# Side-chain swaps in a minibinder against PurS

The target is bacterial phosphoribosylformylglycinamidine synthase subunit PurS.

Target sequence: MMAAYLARVYVSLKPTVNDPQGNTIADGLRSLGFGEVGGVRAGKYIEVRLTAASAEEARGRIDAMCDKLLANPIIETYRFEVEDQPGG

Starting binder sequence: SLEERAAEVRIAIRNALDFVEDHGAGMEPEELEEIFYEYIRSITRKAERVSGELASTVRGYLERGAALISEPNSLEEIAELVRRALAAV

Folding the sequences together gives this model.
């Protein structure tokens, strides 16, 4: 029996990888008066809607999607949360 | 399948292109070179699962890109070589 799931995927740069876009954002924030900003790291938020027989199966499929496509594994890490899709 | 292996190669090359375009300008040449060679090794390994000829072709373009890392204002040329590698898949 298949159920609907929503996966919320958070992709970010590995801590040791320089983030020029984040640095530009931090500079912009400081120029606008937010002098307390110590740094900015930019990342990706991805929502994947899928069907699976169970939450455990959905998690396995999402992990594979991250490994194969959603994250750039040399410079990025990922985590995700899987939830039942409300209102079926 | 062979199509899945080719897709993996294309994705890996696209990841390298994104890295060069998004991070190359803000990175010291030594760090850029180190990470770029990680891409070369990973892409070559995946391409060998498709064919030795593809692996050789792709590695050739990428190594030409790596040789430019120490040159000033080279990122656009490096990105173009990565795009040629992608087009070979």
């Amino acid at each position: 029996m298949m159920a609907a799931y929503l996966a919320r995927v958070y992709v970010s740069l590995k801590p040791t990888v320089n983030d020029p876009q984040g640095n530009t954002i931090a500079d912009g924030l400081r120029s606008l008066g937010f002098g307390e900003v110590g740094g900015v790291r930019a990342g990706k938020y991805i929502e994947v809607r899928l069907t699976a027989a169970s939450a455990e199966e959905a998690r396995g499929r999402i992990d594979a999607m991250c490994d194969k496509l959603l994250a750039n594994p040399i410079i990025e890490t990922y985590r995700f949360e899987v939830e039942d899709q409300p209102g079926g | 399948s062979l199509e899945e292996r080719a897709a993996e190669v294309r994705i890996a090359i696209r990841n390298a292109l994104d890295f060069v375009e998004d991070h190359g300008a803000g990175m010291e040449p030594e760090e850029l070179e180190e990470i770029f060679y990680e891409y070369i090794r990973s892409i070559t390994r995946k391409a060998e699962r498709v064919s030795g000829e593809l692996a050789s072709t792709v590695r050739g373009y990428l190594e030409r890109g790596a040789a430019l890392i120490s040159e000033p204002n080279s990122l656009e040329e490096i990105a173009e070589l990565v795009r040629r590698a992608l087009a070979a898949v």

Every structure and every change in binding here is a prediction, not a measurement.

## Step 1: N15W

The predicted effect of N15W on binding, judged against the starting design, is neutral. The binder's N15, on helix 1, rests against target N72 and hydrogen bonds to it through the backbone. Tryptophan keeps both contacts, reaches target K68, L69, A71 and P73, and adds a hydrogen bond to the L69 backbone. The contacts don't explain why this earns nothing, and the swap is not kept.

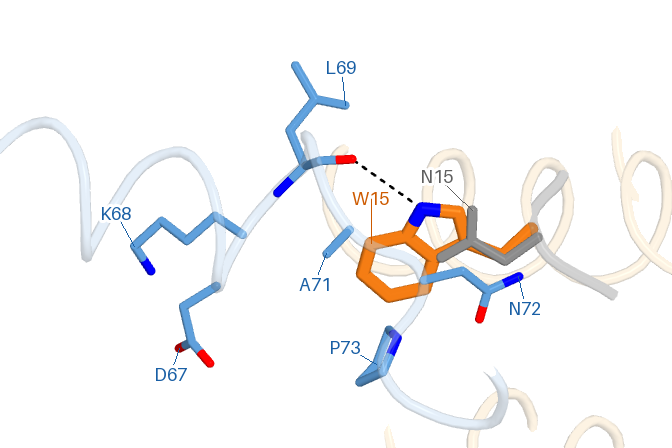
N15W beside target K68, L69, A71, N72 and P73, with the old side chain gray, the new one orange and target residues blue. Here and below, any dashes link polar atoms that lie close in one sampled model; some don't hold up in repeat predictions, and the text doesn't count them.

## Step 2: E38I

Compared with the starting design, the binder carrying E38I shows a loss of predicted affinity. Both side chains lie against target I74 from helix 2. Pairing two isoleucines sounds attractive, but no new contact appears, and a β-branched, nonpolar residue may suit this helical position poorly. E38 stays.

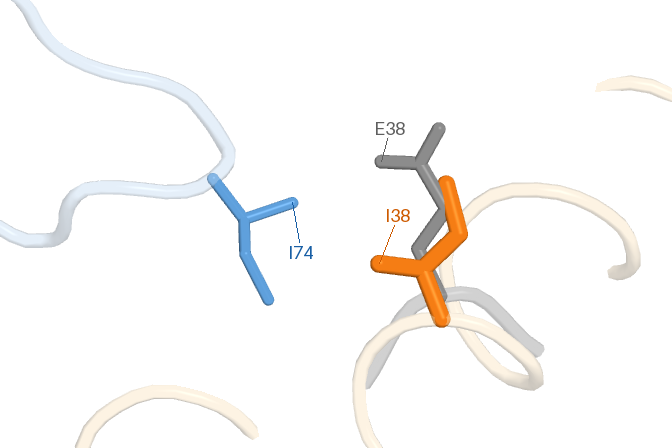
E38I next to target I74.

## Step 3: G26F

Basically, G26F moves predicted binding nowhere. At the end of helix 1, the binder's backbone hydrogen bonds to target N18 with either residue. The ring adds contact with target P20, apparently to little benefit, so glycine stays.

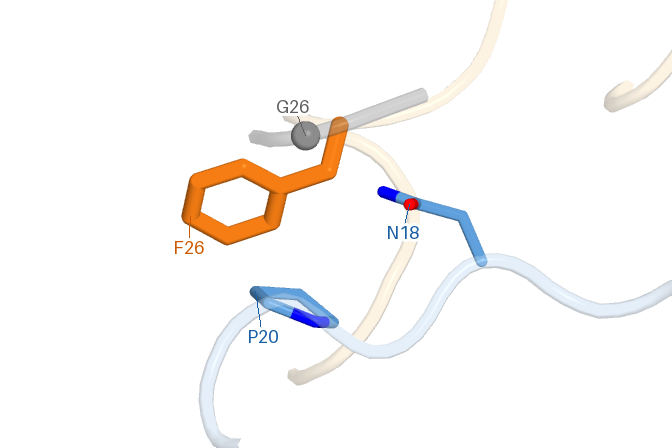
G26F with target N18 and P20.

## Step 4: E8D

The computed effect of E8D, judged against the starting design, is neutral. Both acids form a salt bridge from helix 1 to target K68, which suggests the flexible lysine can accommodate a partner one carbon shorter. E8 is retained.

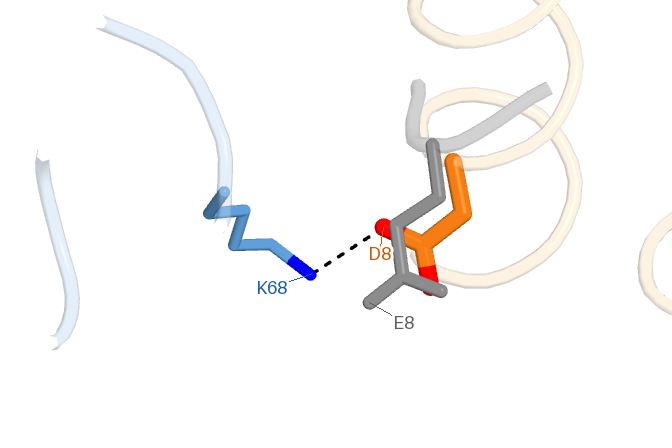
E8D beside target K68.

## Step 5: E38Q

Relative to the starting design, the E38Q binder shows essentially no change in expected affinity. Glutamine meets target I74 just as glutamate does. Taken with E38I, this suggests the charge is dispensable, while a longer side chain with a polar tip is preferred. The swap is not carried forward.

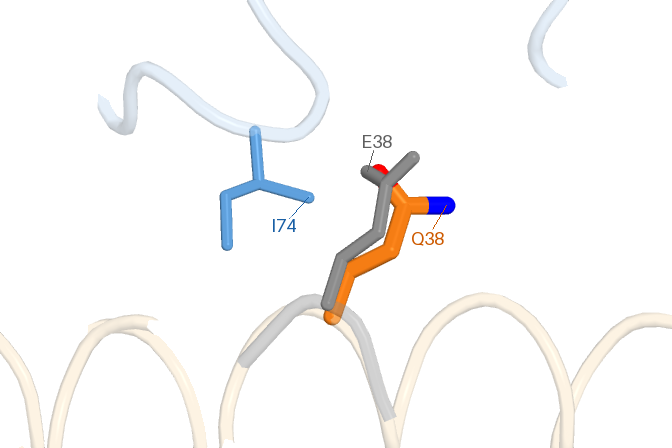
E38Q next to target I74.

## Step 6: Y39M

Y39M pushes predicted binding upward. On helix 2, the binder's Y39 touches target N72 and I74 and hydrogen bonds to N72. Methionine keeps only the I74 contact, and the backbone hydrogen bond from binder N15 to target N72 goes too. Despite the lost contacts, a flexible, nonpolar chain may fit here more easily than a rigid ring. This becomes the best design so far.

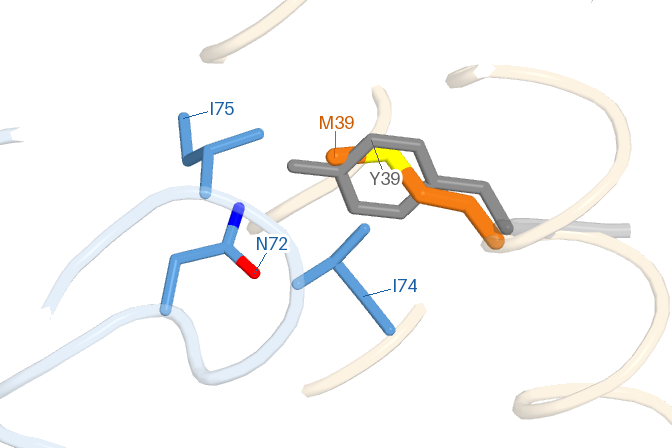
Y39M with target N72, I74 and I75.

## Step 7: I35R

The effect of I35R, judged against the best design so far, is a reduction in modelled binding. The binder's I35, on helix 2, only grazes target I74 and I75. Arginine hydrogen bonds to target T16, including its backbone. Meanwhile, binder M39 gains contact with target I75, and binder G26 loses its bond to target N18. Placing a charge beside two isoleucines may cost more than the new bonds repay, and I35 stays.

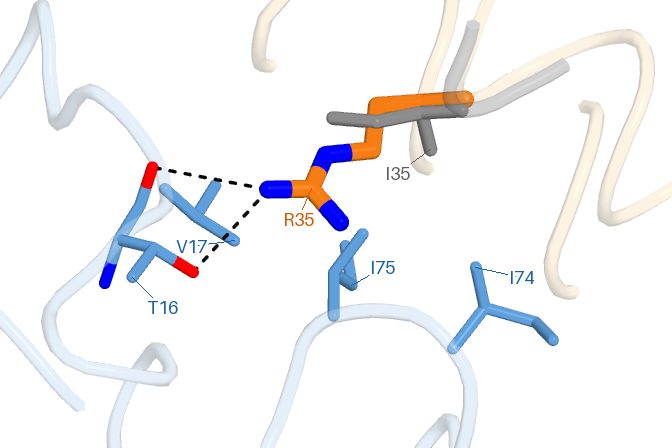
I35R among target T16, V17, I74 and I75.

## Step 8: N15S

Compared with the best design so far, the N15S binder loses predicted affinity. Asparagine sits against target N72, which the shorter serine hardly reaches. Binder I35 and M39 pick up target I75, but binder G26 loses its hydrogen bond to target N18. Serine probably leaves this site underfilled, and the swap is dropped.

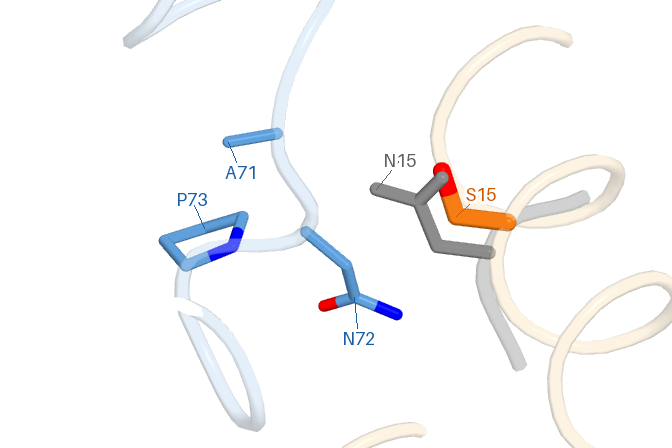
N15S near target A71, N72 and P73.

## Step 9: Y37R

Basically, Y37R leaves computed binding where it is. Neither residue at this helix 2 position makes a lasting contact with the target, which probably explains why such different chemistry is tolerated. Y37 stays.

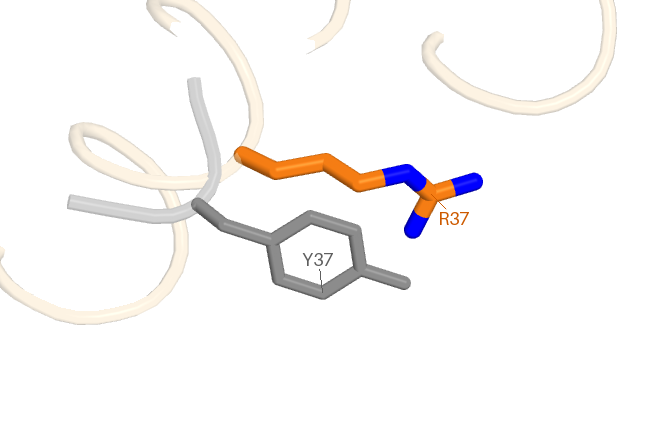
Y37R, with no target residue close enough to draw.

## Step 10: I11E

The predicted effect of I11E on binding, against the best design so far, is a large reduction. The binder's I11, on helix 1, makes a hydrophobic contact with target L69. With glutamate, the binder can no longer be placed on the target with confidence, so there are no new contacts to interpret. The likely problem is burying a charge against leucine. The swap is discarded.

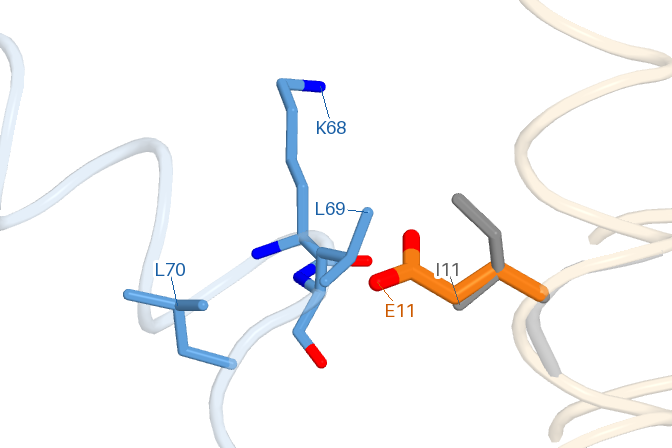
I11E laid onto the earlier design's pose, near target K68, L69 and L70.

## Step 11: N15W

Compared with the best design so far, which carries M39, the N15W binder gains predicted affinity. Where asparagine touches only target N72, the indole spreads across K68, L69, A71, N72 and P73 and hydrogen bonds to the L69 backbone. Binder I35 and M39 also gain target I75, while binder G26 loses its bond to target N18.

The same swap is neutral in step 1, and the only sequence difference is Y39M. Binder positions 15 and 39 can both reach target N72, so perhaps tryptophan pays off only once the bulky tyrosine is gone. N15W+Y39M is carried forward.

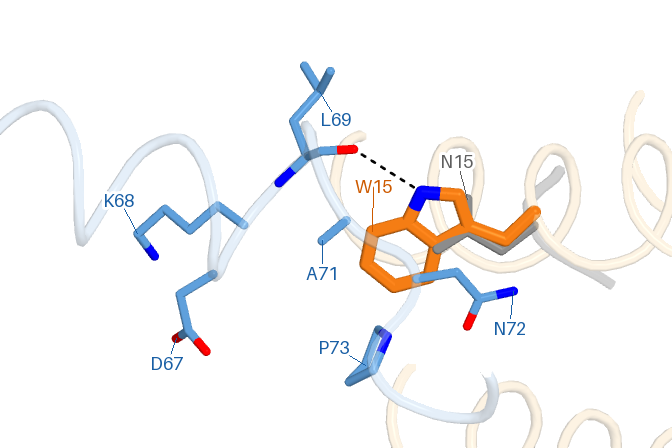
N15W with target D67, K68, L69, A71, N72 and P73.

## Step 12: W15M

W15M pushes expected binding downward. Methionine still touches target L69, N72 and P73, but gives up K68, A71 and the hydrogen bond to the L69 backbone. Being hydrophobic seems insufficient here, since methionine lacks both the indole's broad face and its NH donor. W15 stays.

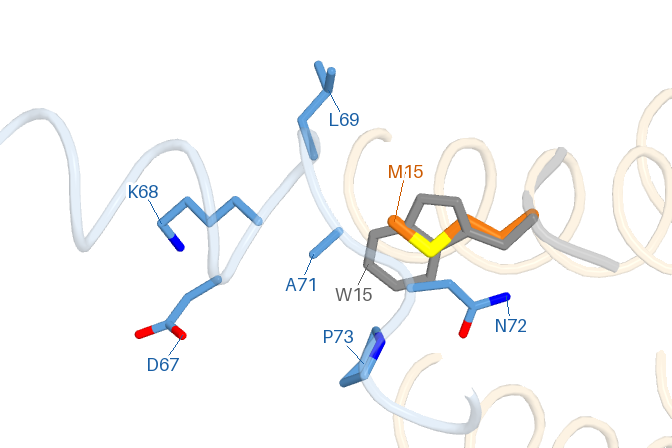
W15M beside target K68, L69, A71, N72 and P73.

## Step 13: H23F

The computed effect of H23F on binding, against the best design so far, is an improvement. At this point the binder's H23, on helix 1, touches only target L13. Phenylalanine keeps that contact and adds target P20 and I75, while binder M27 settles against target N18. The ring's partners are all nonpolar, which plausibly favors it over the more polar imidazole. F23 joins W15 and M39.

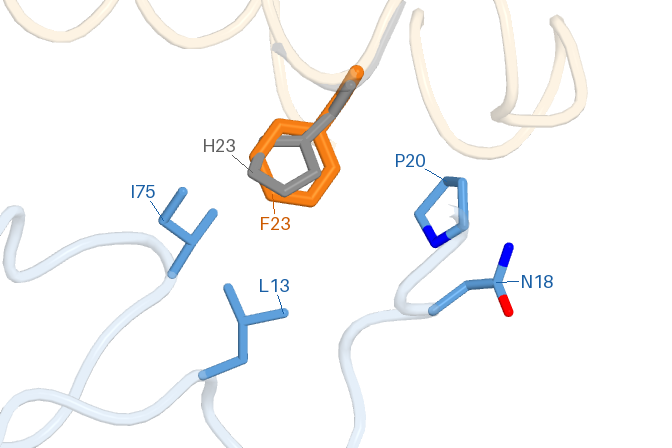
H23F among target L13, N18, P20 and I75.

## Step 14: I11T

Relative to the best design so far, the I11T binder shows about the same predicted affinity. Threonine preserves the contact with target L69. It is uncharged and β-branched like isoleucine, which may be enough for this site. I11 is retained.

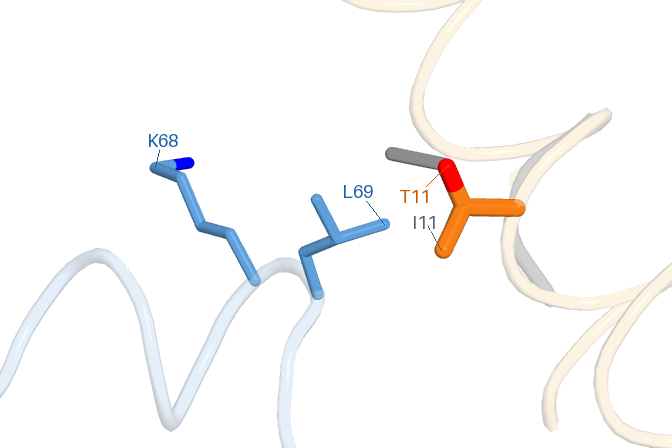
I11T beside target K68 and L69.

## Step 15: W15Y

Basically, W15Y sends modelled binding downward. Tyrosine hydrogen bonds to the backbones of target L69 and A71 and lies against L69, N72 and P73. However, it loses tryptophan's packing against target K68 and A71, and binder F19 comes off target I75. Surface coverage appears to matter more here than an extra hydrogen bond, so W15 stays.

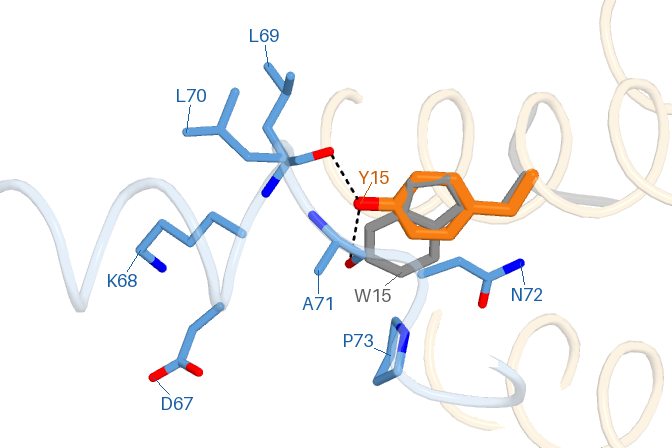
W15Y with target residues D67 through P73.

## Step 16: M27Y

The effect of M27Y, judged against the best design so far, is a large drop in predicted binding. The binder's M27 sits in a loop and leans on target N18. Tyrosine keeps that contact, bonds to the N18 backbone and reaches target P20. In exchange, binder F23 loses target P20 and I75, and binder E31 loses its own bond to the N18 backbone. The ring seems to displace useful neighbors, and the swap is dropped.

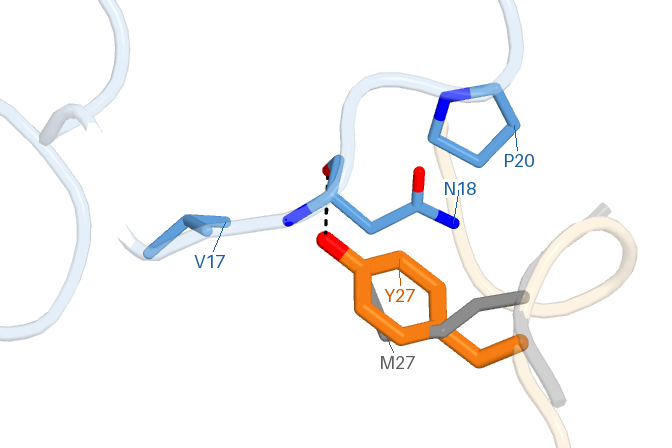
M27Y near target V17, N18 and P20.

## Step 17: I11L

Compared with the best design so far, the I11L binder shows a loss of computed affinity. Leucine still touches target L69, but binder W15 loses its hydrogen bond to that residue's backbone. Positions 11 and 15 are one helical turn apart, so moving the branch point may nudge the indole out of place. I11 stays.

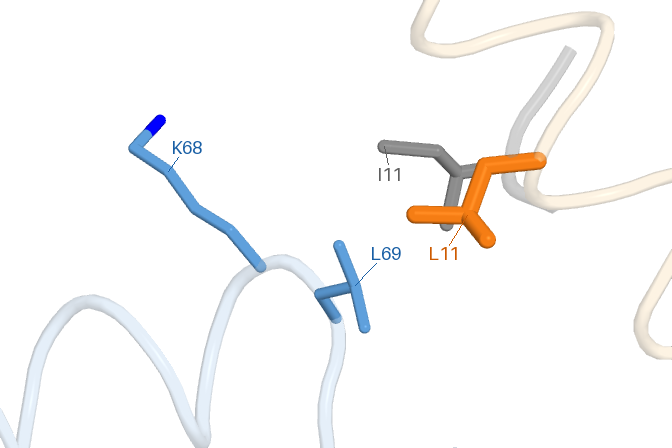
I11L beside target K68 and L69.

## Step 18: M39Y

M39Y pushes predicted binding sharply downward. Tyrosine keeps the contact with target I74 and recovers its packing and hydrogen bond with target N72, while binder M27 loses target N18. As in step 6, the richer set of contacts fares worse. Crowding with binder W15 around target N72 could contribute, though the contacts don't establish it. M39 stays.

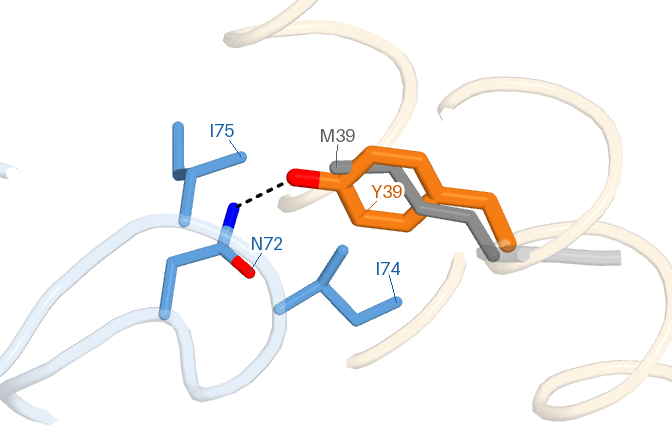
M39Y with target N72, I74 and I75.

## The final design

The best design overall is N15W+H23F+Y39M. It is predicted to bind far better than the start, with a confidently modelled interface.

Final binder sequence: SLEERAAEVRIAIRWALDFVEDFGAGMEPEELEEIFYEMIRSITRKAERVSGELASTVRGYLERGAALISEPNSLEEIAELVRRALAAV

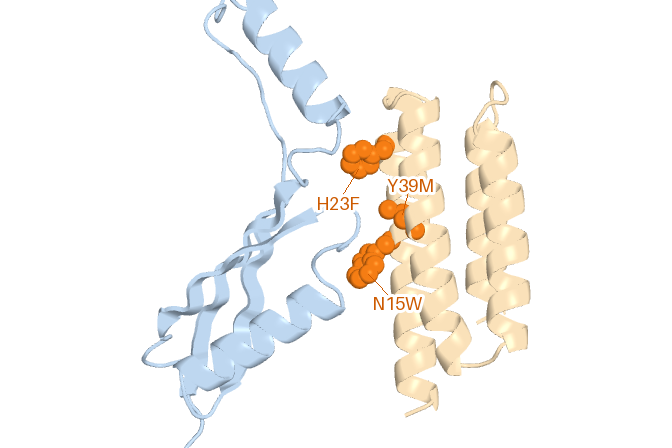
The whole final complex, with the target pale blue, the binder pale orange and side chains that differ from the start as orange spheres.

## What PurS wants from a binder

On binder helix 1, the predictions favor tryptophan at 15, covering target K68, L69 and A71 to P73 and bonding to the L69 backbone. Methionine and tyrosine fall short of it. They also favor phenylalanine at 23 against target L13, P20 and I75, and an uncharged, β-branched residue at 11 against target L69. Either acid at 8 pairs with target K68.

On helix 2, they favor methionine at 39 and glutamate or glutamine at 38, both against target I74. Binder F19 and I35 meet target I75, and binder M27 and E31 hold target N18, though F19 and E31 are never varied.

The predictions argue against charge near the hydrophobic contacts (E11, R35), a small serine at 15, leucine at 11, isoleucine at 38, and tyrosine at 27 or 39. Overall, they favor side chains that fit alongside their neighbors over ones that merely add a hydrogen bond, so a neutral swap is worth retrying after a nearby residue changes.